The target was human ENPP4, with this sequence: LPPKLLLVSFDGFRADYLKNYEFPHLQNFIKEGVLVEHVKNVFITKTFPNHYSIVTGLYEESHGIVANSMYDAVTKKHFSDSNDKDPFWWNEAVPIWVTNQLQENRSSAAAMWPGTDVPIHDTISSYFMNYNSSVSFEERLNNITMWLNNSNPPVTFATLYWEEPDASGHKYGPEDKENMSRVLKKIDDLIGDLVQRLKMLGLWENLNVIITSDHGMTQCSQDRLINLDSCIDHSYYTLIDLSPVAAILPKINRTEVYNKLKNCSPHMNVYLKEDIPNRFYYQHNDRIQPIILVADEGWTIVLNESSQKLGDHGYDNSLPSMHPFLAAHGPAFHKGYKHSTINIVDIYPMMCHILGLKPHPNNGTFGHTKCLLVDQWCI

The starting nanobody, numbered sequentially along its chain, was: EVQLVESGGGLVQPGGSLRLSCAASGFTFDDYAMSWVRQAPGKGLEWVADIYQDGSEKYYVDSVKGRFTISRDNAKKSLYLQMNSLRAEDTAVYYCAKESYNWLTGYSFDYRGQGTLVTVSS

The predicted pose of the binder on its target:
Amino acid sequence: LPPKLLLVSFDGFRADYLKNYEFPHLQNFIKEGVLVEHVKNVFITKTFPNHYSIVTGLYEESHGIVANSMYDAVTKKHFSDSNDKDPFWWNEAVPIWVTNQLQENRSSAAAMWPGTDVPIHDTISSYFMNYNSSVSFEERLNNITMWLNNSNPPVTFATLYWEEPDASGHKYGPEDKENMSRVLKKIDDLIGDLVQRLKMLGLWENLNVIITSDHGMTQCSQDRLINLDSCIDHSYYTLIDLSPVAAILPKINRTEVYNKLKNCSPHMNVYLKEDIPNRFYYQHNDRIQPIILVADEGWTIVLNESSQKLGDHGYDNSLPSMHPFLAAHGPAFHKGYKHSTINIVDIYPMMCHILGLKPHPNNGTFGHTKCLLVDQWCI
Amino acid sequence: EVQLVESGGGLVQPGGSLRLSCAASGFTFDDYAMSWVRQAPGKGLEWVADIYQDGSEKYYVDSVKGRFTISRDNAKKSLYLQMNSLRAEDTAVYYCAKESYNWLTGYSFDYRGQGTLVTVSS
Repeated sequence: LPPKLLLVSFDGFRADYLKNYEFPHLQNFIKEGVLVEHVKNVFITKTFPNHYSIVTGLYEESHGIVANSMYDAVTKKHFSDSNDKDPFWWNEAVPIWVTNQLQENRSSAAAMWPGTDVPIHDTISSYFMNYNSSVSFEERLNNITMWLNNSNPPVTFATLYWEEPDASGHKYGPEDKENMSRVLKKIDDLIGDLVQRLKMLGLWENLNVIITSDHGMTQCSQDRLINLDSCIDHSYYTLIDLSPVAAILPKINRTEVYNKLKNCSPHMNVYLKEDIPNRFYYQHNDRIQPIILVADEGWTIVLNESSQKLGDHGYDNSLPSMHPFLAAHGPAFHKGYKHSTINIVDIYPMMCHILGLKPHPNNGTFGHTKCLLVDQWCI
Repeated sequence: EVQLVESGGGLVQPGGSLRLSCAASGFTFDDYAMSWVRQAPGKGLEWVADIYQDGSEKYYVDSVKGRFTISRDNAKKSLYLQMNSLRAEDTAVYYCAKESYNWLTGYSFDYRGQGTLVTVSS
């Protein structure tokens, strides 16, 4: 029988929530499986780039989904919630579900994951749900378990995406202990439901399950605003993305725009594209704009003096507040093993190994995750 | 075509009470979480409270916990905010909002009404 893998993402699940809140169901999952306490994600620490990095093993500059809002200067296309299904954006990489379902007698299923409702290289996930935030976790779980249990050819790779705690983290802020405790309790209940459903359907013993996330969340404040309008006139640039990493397309000489911005705030770094720190791996793609602005943690770049968010993400990927976790259970994984840190791009070659797939060229290092796996020597 | 009409604001002394109402139309009210947001003079929008589609969960910003109660009546397509023990810092225009989340743009709320002014003054 081919090995099977379910990849689950709870969006915006900050790694230290595990230490700071109660998760009886997730802790039982970890106790019988493995935990990676911190996953160092890719810069920028946004939803679409990091979800695509998980399934491609590539940095953003290599897979081409460089932000949640993008502009391609060659084609003059804008990436947005009304244009995110155009395969043009996604075709710079091959995600794992495409490789998986092109194997003999295999298919892939998605209860929502960025890209799974797009025909990437003319291949769309064999079974998928179009994104709709109104669809309950229960309905997503019903669909994914039905496909795992009843499909021919069998579904061997499946995804499940949930919007929390990202939505609540933005709304309440990660430091609101009372509200976040209630949100996280509900998420733990959903994890309990997931495990119970897999057991009841006879899937639990032979299915590998990864529970992870794309990024964390940091506290924001009306006292930590960077007003871009106070530094530069709108007529000098086109704004592609705003906060916490602003993407600036100059309308006049780039050096002139840079000089107007460089002293705008001590809480913001201003980079010409070629000066972006090498550790970000965020330079070599035409969708990365000529100037980017990177706010300090907890600071918000605004065009006026207000912001609706009490929490945000997208900051420097060295910040612990931006890091998610990874937990896993199944026949491929040890029981009761804890690991401190991996890179988010390492998840892809590990998943390829579990599924017996040849990985495409990528930035992950299999050696970083081999201690999680029963068939590997941990040295 | 989303319409949200707020009412119930007014002038009240510190320690007083007000009940805000919001009549909703132009969308399936029962399908959406709803919130109250406010804007104090010269300040940005502040989320105040929200309530799930079925009323099962209610959340509040720290500054109003224990003083404000959000509720909804899905049969009447109405949202309410009971405000007790009002303070000067509660002075703001209050807006009813339909919540939405999109995995690209994140959490947002759609407020389209004129709002209702609450003034807490001696």

All structures and binding effects described here were computed, and none was measured in an experiment.

The first variant made three swaps in CDR3, N to D at position 102, W to I at 103 and F to W at 109, and it was predicted to bind far worse than the starting design. The binder's W103 had nestled among target residues F48, M112, W113, P114, Y131 and Y161, whereas isoleucine fell short of M112 and W113. D102 also put a negative charge near the target's D81, while W109 kept the contact with target Q308. Lost packing and repulsion were both plausible causes, but this variant could not separate them.

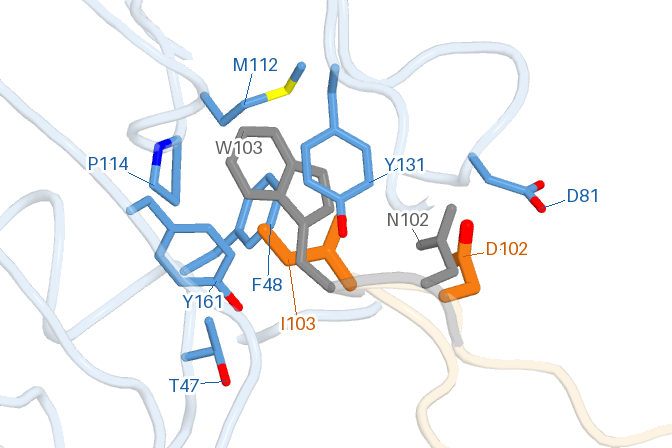
W to I at 103 and N to D at 102 near target F48, D81, M112 and Y131, with old side chains gray, new ones orange and target residues blue. Here and below, any dashes link polar atoms that lie close in one sampled model; only those that persist from model to model count as bonds in the text.

Pairing Y to K at position 52, in CDR2, with W to I at 103 gave a variant expected to finish far behind the incumbent, still the starting design. The binder's Y52 had rested against target K186, but lysine found no lasting partner, perhaps because both were positive. I103 again made a smaller footprint, holding only the target's F48, Y131 and Y161.

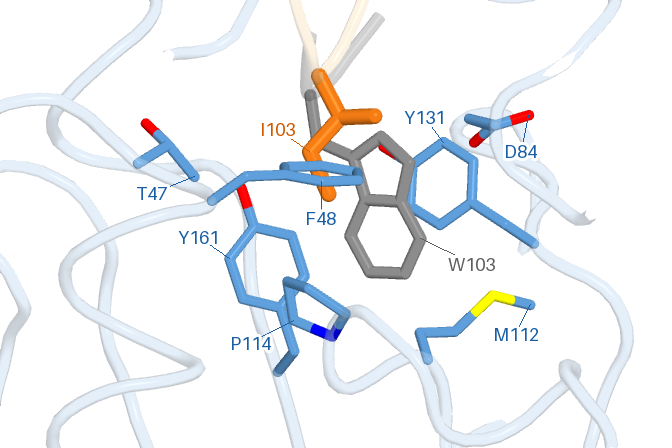
W to I at 103, with target F48, M112, P114, Y131 and Y161.

On its own, W to I at position 103 sharply reduced predicted binding. Contacts with target M112, W113 and P114 disappeared, so this swap was enough to cause a large loss. Isoleucine is hydrophobic too, but its short, branched chain apparently could not fill a pocket that accommodated the broad indole ring. W103 stayed.

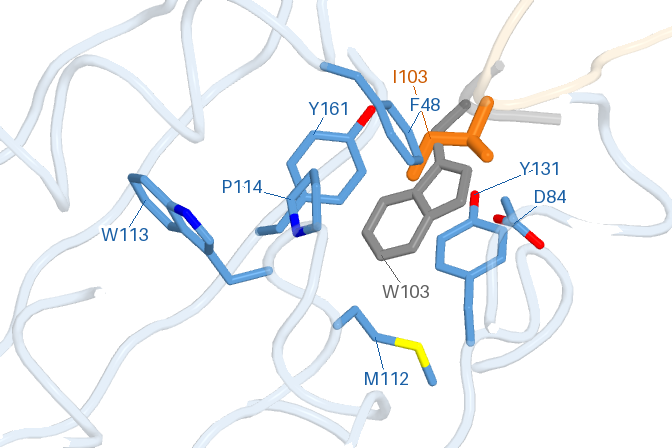
W to I at 103 among target F48, M112, W113, P114, Y131 and Y161.

Next came L to K at position 104 with Y to H at 111, both in CDR3, and this variant was predicted to bind better. The binder's L104 had lain against a mixed patch of the target: aromatic F48 and F79, polar N68, and acidic D81 and D84. Lysine preserved the aromatic packing and a backbone hydrogen bond to N68 while adding salt bridges to D81 and D84. Y111 had only grazed target Q308, and H111 made no stable contact. A better match to the acidic patch seemed the likelier explanation, though neither swap was tried alone. Both passed into the new incumbent.

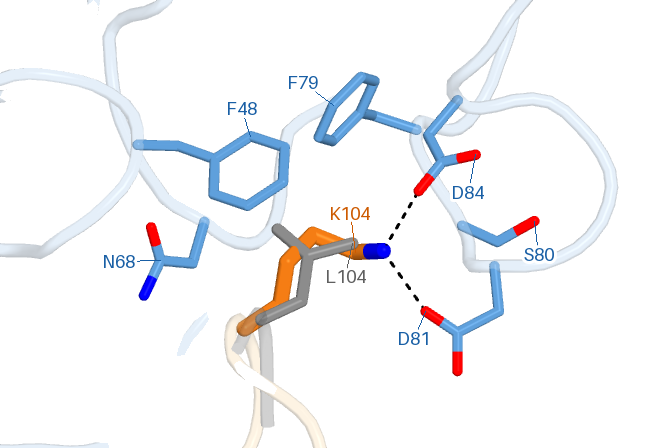
L to K at 104, with target F48, N68, F79, D81 and D84.

A variant with Y to I at position 107, in CDR3, was expected to come out level with the incumbent. Tyrosine had touched target A167 and K171 and hydrogen-bonded to the latter. Isoleucine gave up that bond but lay against target H170 and K171, suggesting that nonpolar contact was sufficient here. The swap was not kept.

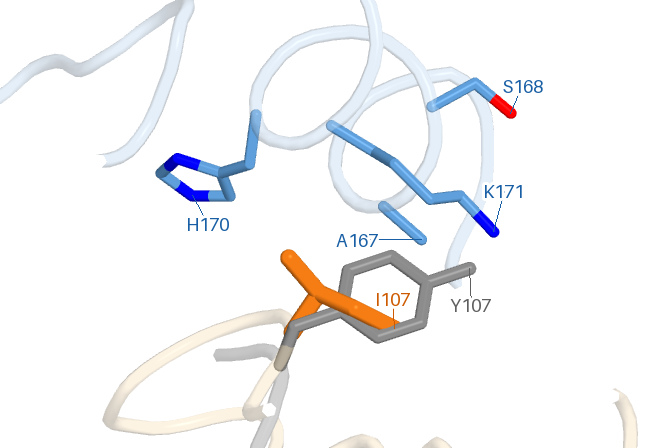
Y to I at 107 beside target A167, H170 and K171.

Combining Y to W at position 52 with K to Q at 104 left predicted binding about the same. The binder's Y52 had no persistent contact in the incumbent, and the larger tryptophan reached target K186. Glutamine exchanged the lysine's salt bridges for hydrogen bonds to the target backbone at N68, S80 and D81. One set of polar interactions may have compensated for the other, and the incumbent stood.

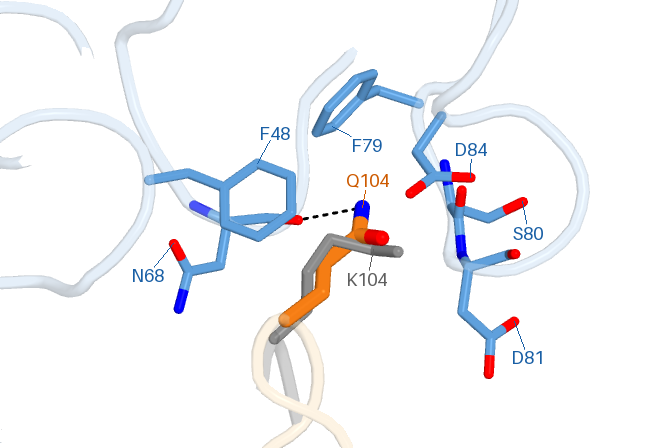
K to Q at 104, with target N68, S80, D81 and D84.

Then there was Y to W at position 52 with Q to Y at 53 and Y to F at 107, a variant predicted to bind about as well as the incumbent. W52 again leaned on target K186, while neither residue at binder position 53 engaged the target. F107 stayed against target K171 but lost the hydrogen bond and the contact with A167. None of this displaced the incumbent.

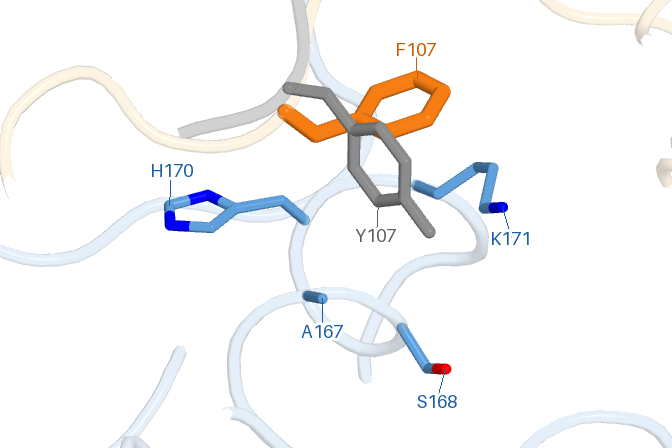
Y to F at 107 near target A167, H170 and K171.

With Y to W at position 52, Y to F at 107 and S to Y at 108, the next variant was expected to come out ahead. This time W52 both packed against target K186 and hydrogen-bonded to target Y172, and F107 lay against target H170 as well as K171. The binder's F109 also regained an earlier contact with target Q308. Position 108 had no steady partner as either serine or tyrosine, so the contacts did not fully explain the difference from the previous variant. All three swaps were carried forward.

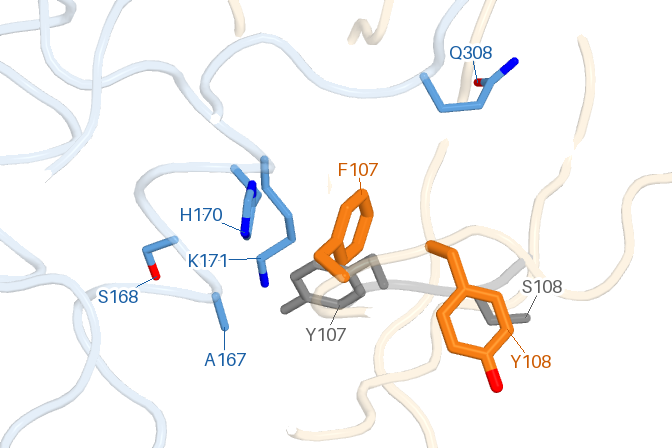
Y to F at 107 and S to Y at 108, with target H170, K171 and Q308.

In this new incumbent, K to R at position 98 and T to R at 105, both in CDR3, made little difference to computed binding. Position 98 remained out of steady contact. R105 retained a backbone hydrogen bond to target K309 and added a salt bridge to target D81. That bridge may have offered little because the binder's K104 already paired with the same aspartate. The swaps were set aside.

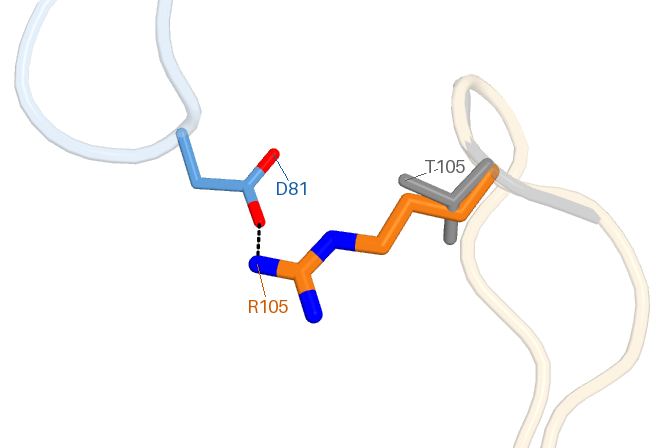
T to R at 105 beside target D81.

As for K to Q at position 104 alone, that variant was predicted to bind about the same. Salt bridges to target D81 and D84 again gave way to hydrogen bonds with the backbone of N68, S80 and D81, while packing against F48 and F79 survived. A positive charge therefore seemed dispensable when a neutral amide could satisfy nearby polar groups. The incumbent kept its lysine.

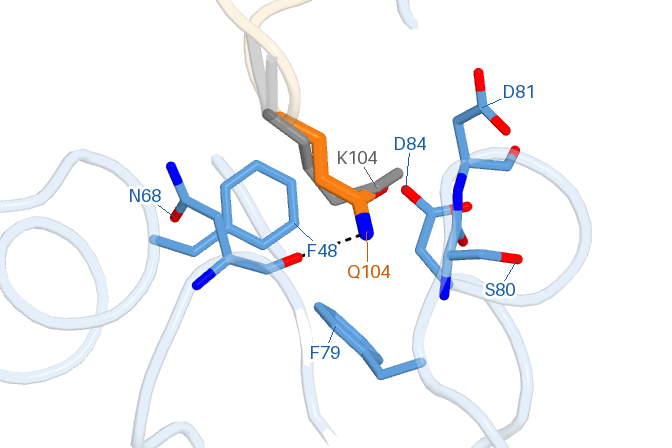
K to Q at 104 among target F48, N68, F79, S80 and D81.

A variant combining W to I at position 103 with two reversions, K to L at 104 and Y to S at 108, was expected to fall behind the incumbent. I103 once more lost target M112, W113 and P114. L104 still packed into its site but could not form salt bridges, and S108 made no lasting contact. The result fitted the earlier cost of removing W103, although each swap's share was unresolved, and none was adopted.

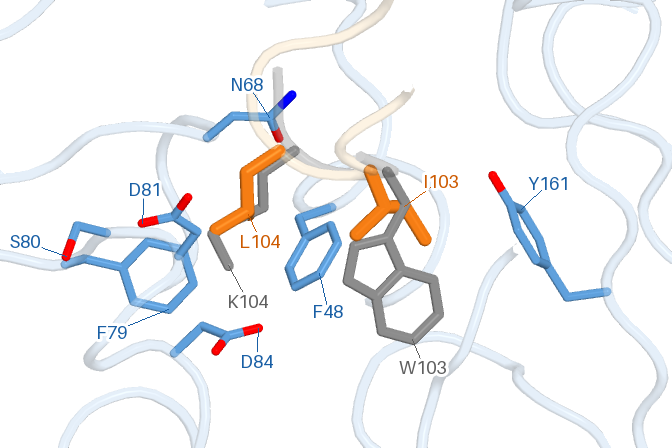
K to L at 104 and W to I at 103, with target F48, D81, D84 and Y161.

Together, K to Q at position 104, T to R at 105 and F to Y at 109 slightly boosted predicted binding. Q104 hydrogen-bonded to the target backbone at N68 and S80, giving up the salt bridges and the contact with F79. R105 only brushed target D81 and K309, without the former backbone bond, and Y109 remained against target Q308. The binder's W103 gained a backbone hydrogen bond to target Y131, but it had done so with Q104 alone too, so the small gain had no clear structural cause. This variant became the incumbent.

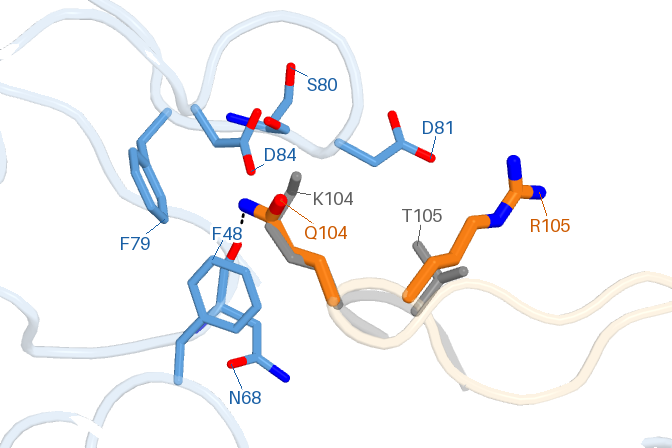
K to Q at 104 and T to R at 105 near target N68, S80 and D81.

Another variant carried D to S at position 54, in CDR2, with K to R at 98 and Y to S at 108, and it was predicted to bind much like the incumbent. None of these positions held a stable target contact before or after. Elsewhere, R105 gained a salt bridge to target D81 while Q104 lost its bond to the backbone of target S80, possibly an even trade. The incumbent was retained.

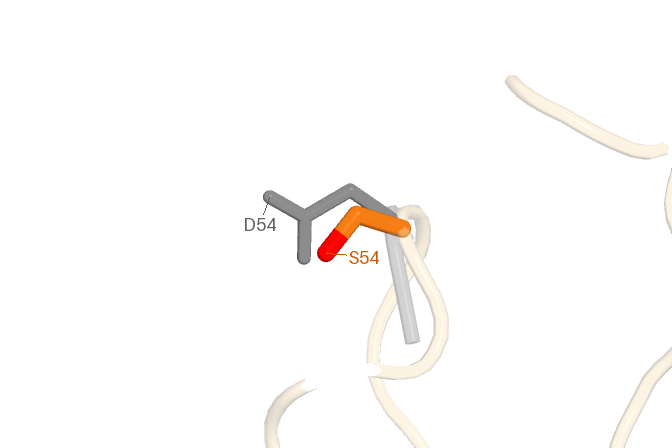
D to S at 54, with no target residue close enough to be drawn.

With Y to N at position 101, in CDR3, the binder was expected to land far behind the incumbent. Tyrosine had packed against target E163, D166 and A167 and hydrogen-bonded to D166. Asparagine kept only the backbone bond to target S133, presumably being too short to replace either the ring or its hydroxyl. Nearby, W103 and Q104 also lost their hydrogen bonds to target Y131 and S80, respectively. Y101 stayed.

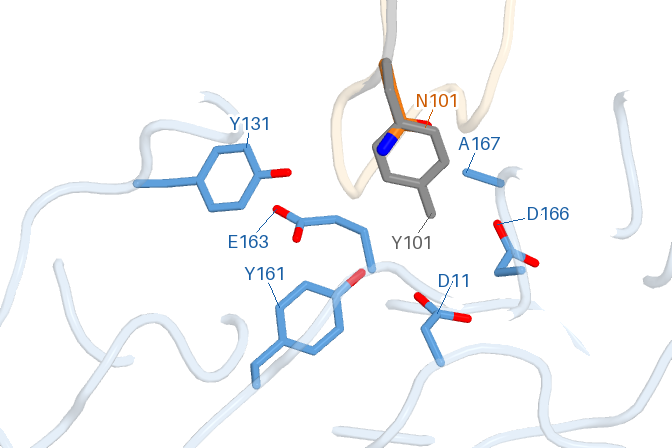
Y to N at 101, with target E163, D166 and A167.

The best design overall thus carried W52, Q104, R105, F107, Y108, Y109 and H111. It was predicted to bind far better than the start, with a confidently modeled interface, and its sequence was: EVQLVESGGGLVQPGGSLRLSCAASGFTFDDYAMSWVRQAPGKGLEWVADIWQDGSEKYYVDSVKGRFTISRDNAKKSLYLQMNSLRAEDTAVYYCAKESYNWQRGFYYDHRGQGTLVTVSS

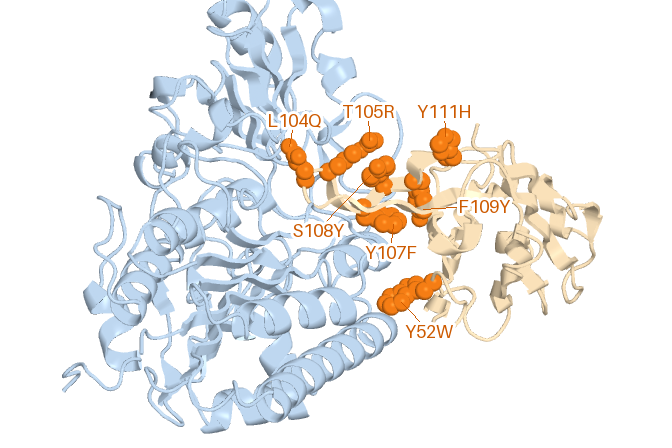
The whole final complex, with the target pale blue, the binder pale orange and side chains that differ from the start as orange spheres.

Above all, the predictions favored keeping two large aromatics in CDR3: W103 in the target's hydrophobic pocket around F48, M112 and W113, and Y101 against target E163, D166 and A167. At binder position 104 they favored designs with a long, polar-tipped side chain, either lysine for the target's aspartates or glutamine for its backbone. Position 107 accepted aromatic or aliphatic packing against target K171, while W52 and Y109 belonged to improved designs only in combination with other swaps.

The modeled interface also rested on binder residues that were never varied. Acidic D50 and E99 paired with target K171, E57 paired with target R182 and K186, Y59 packed around target Y172 and V183, and K65 met target D176 and E178. The predictions argued most clearly against shrinking positions 101 or 103, and more tentatively against placing like charges beside target D81 or K186.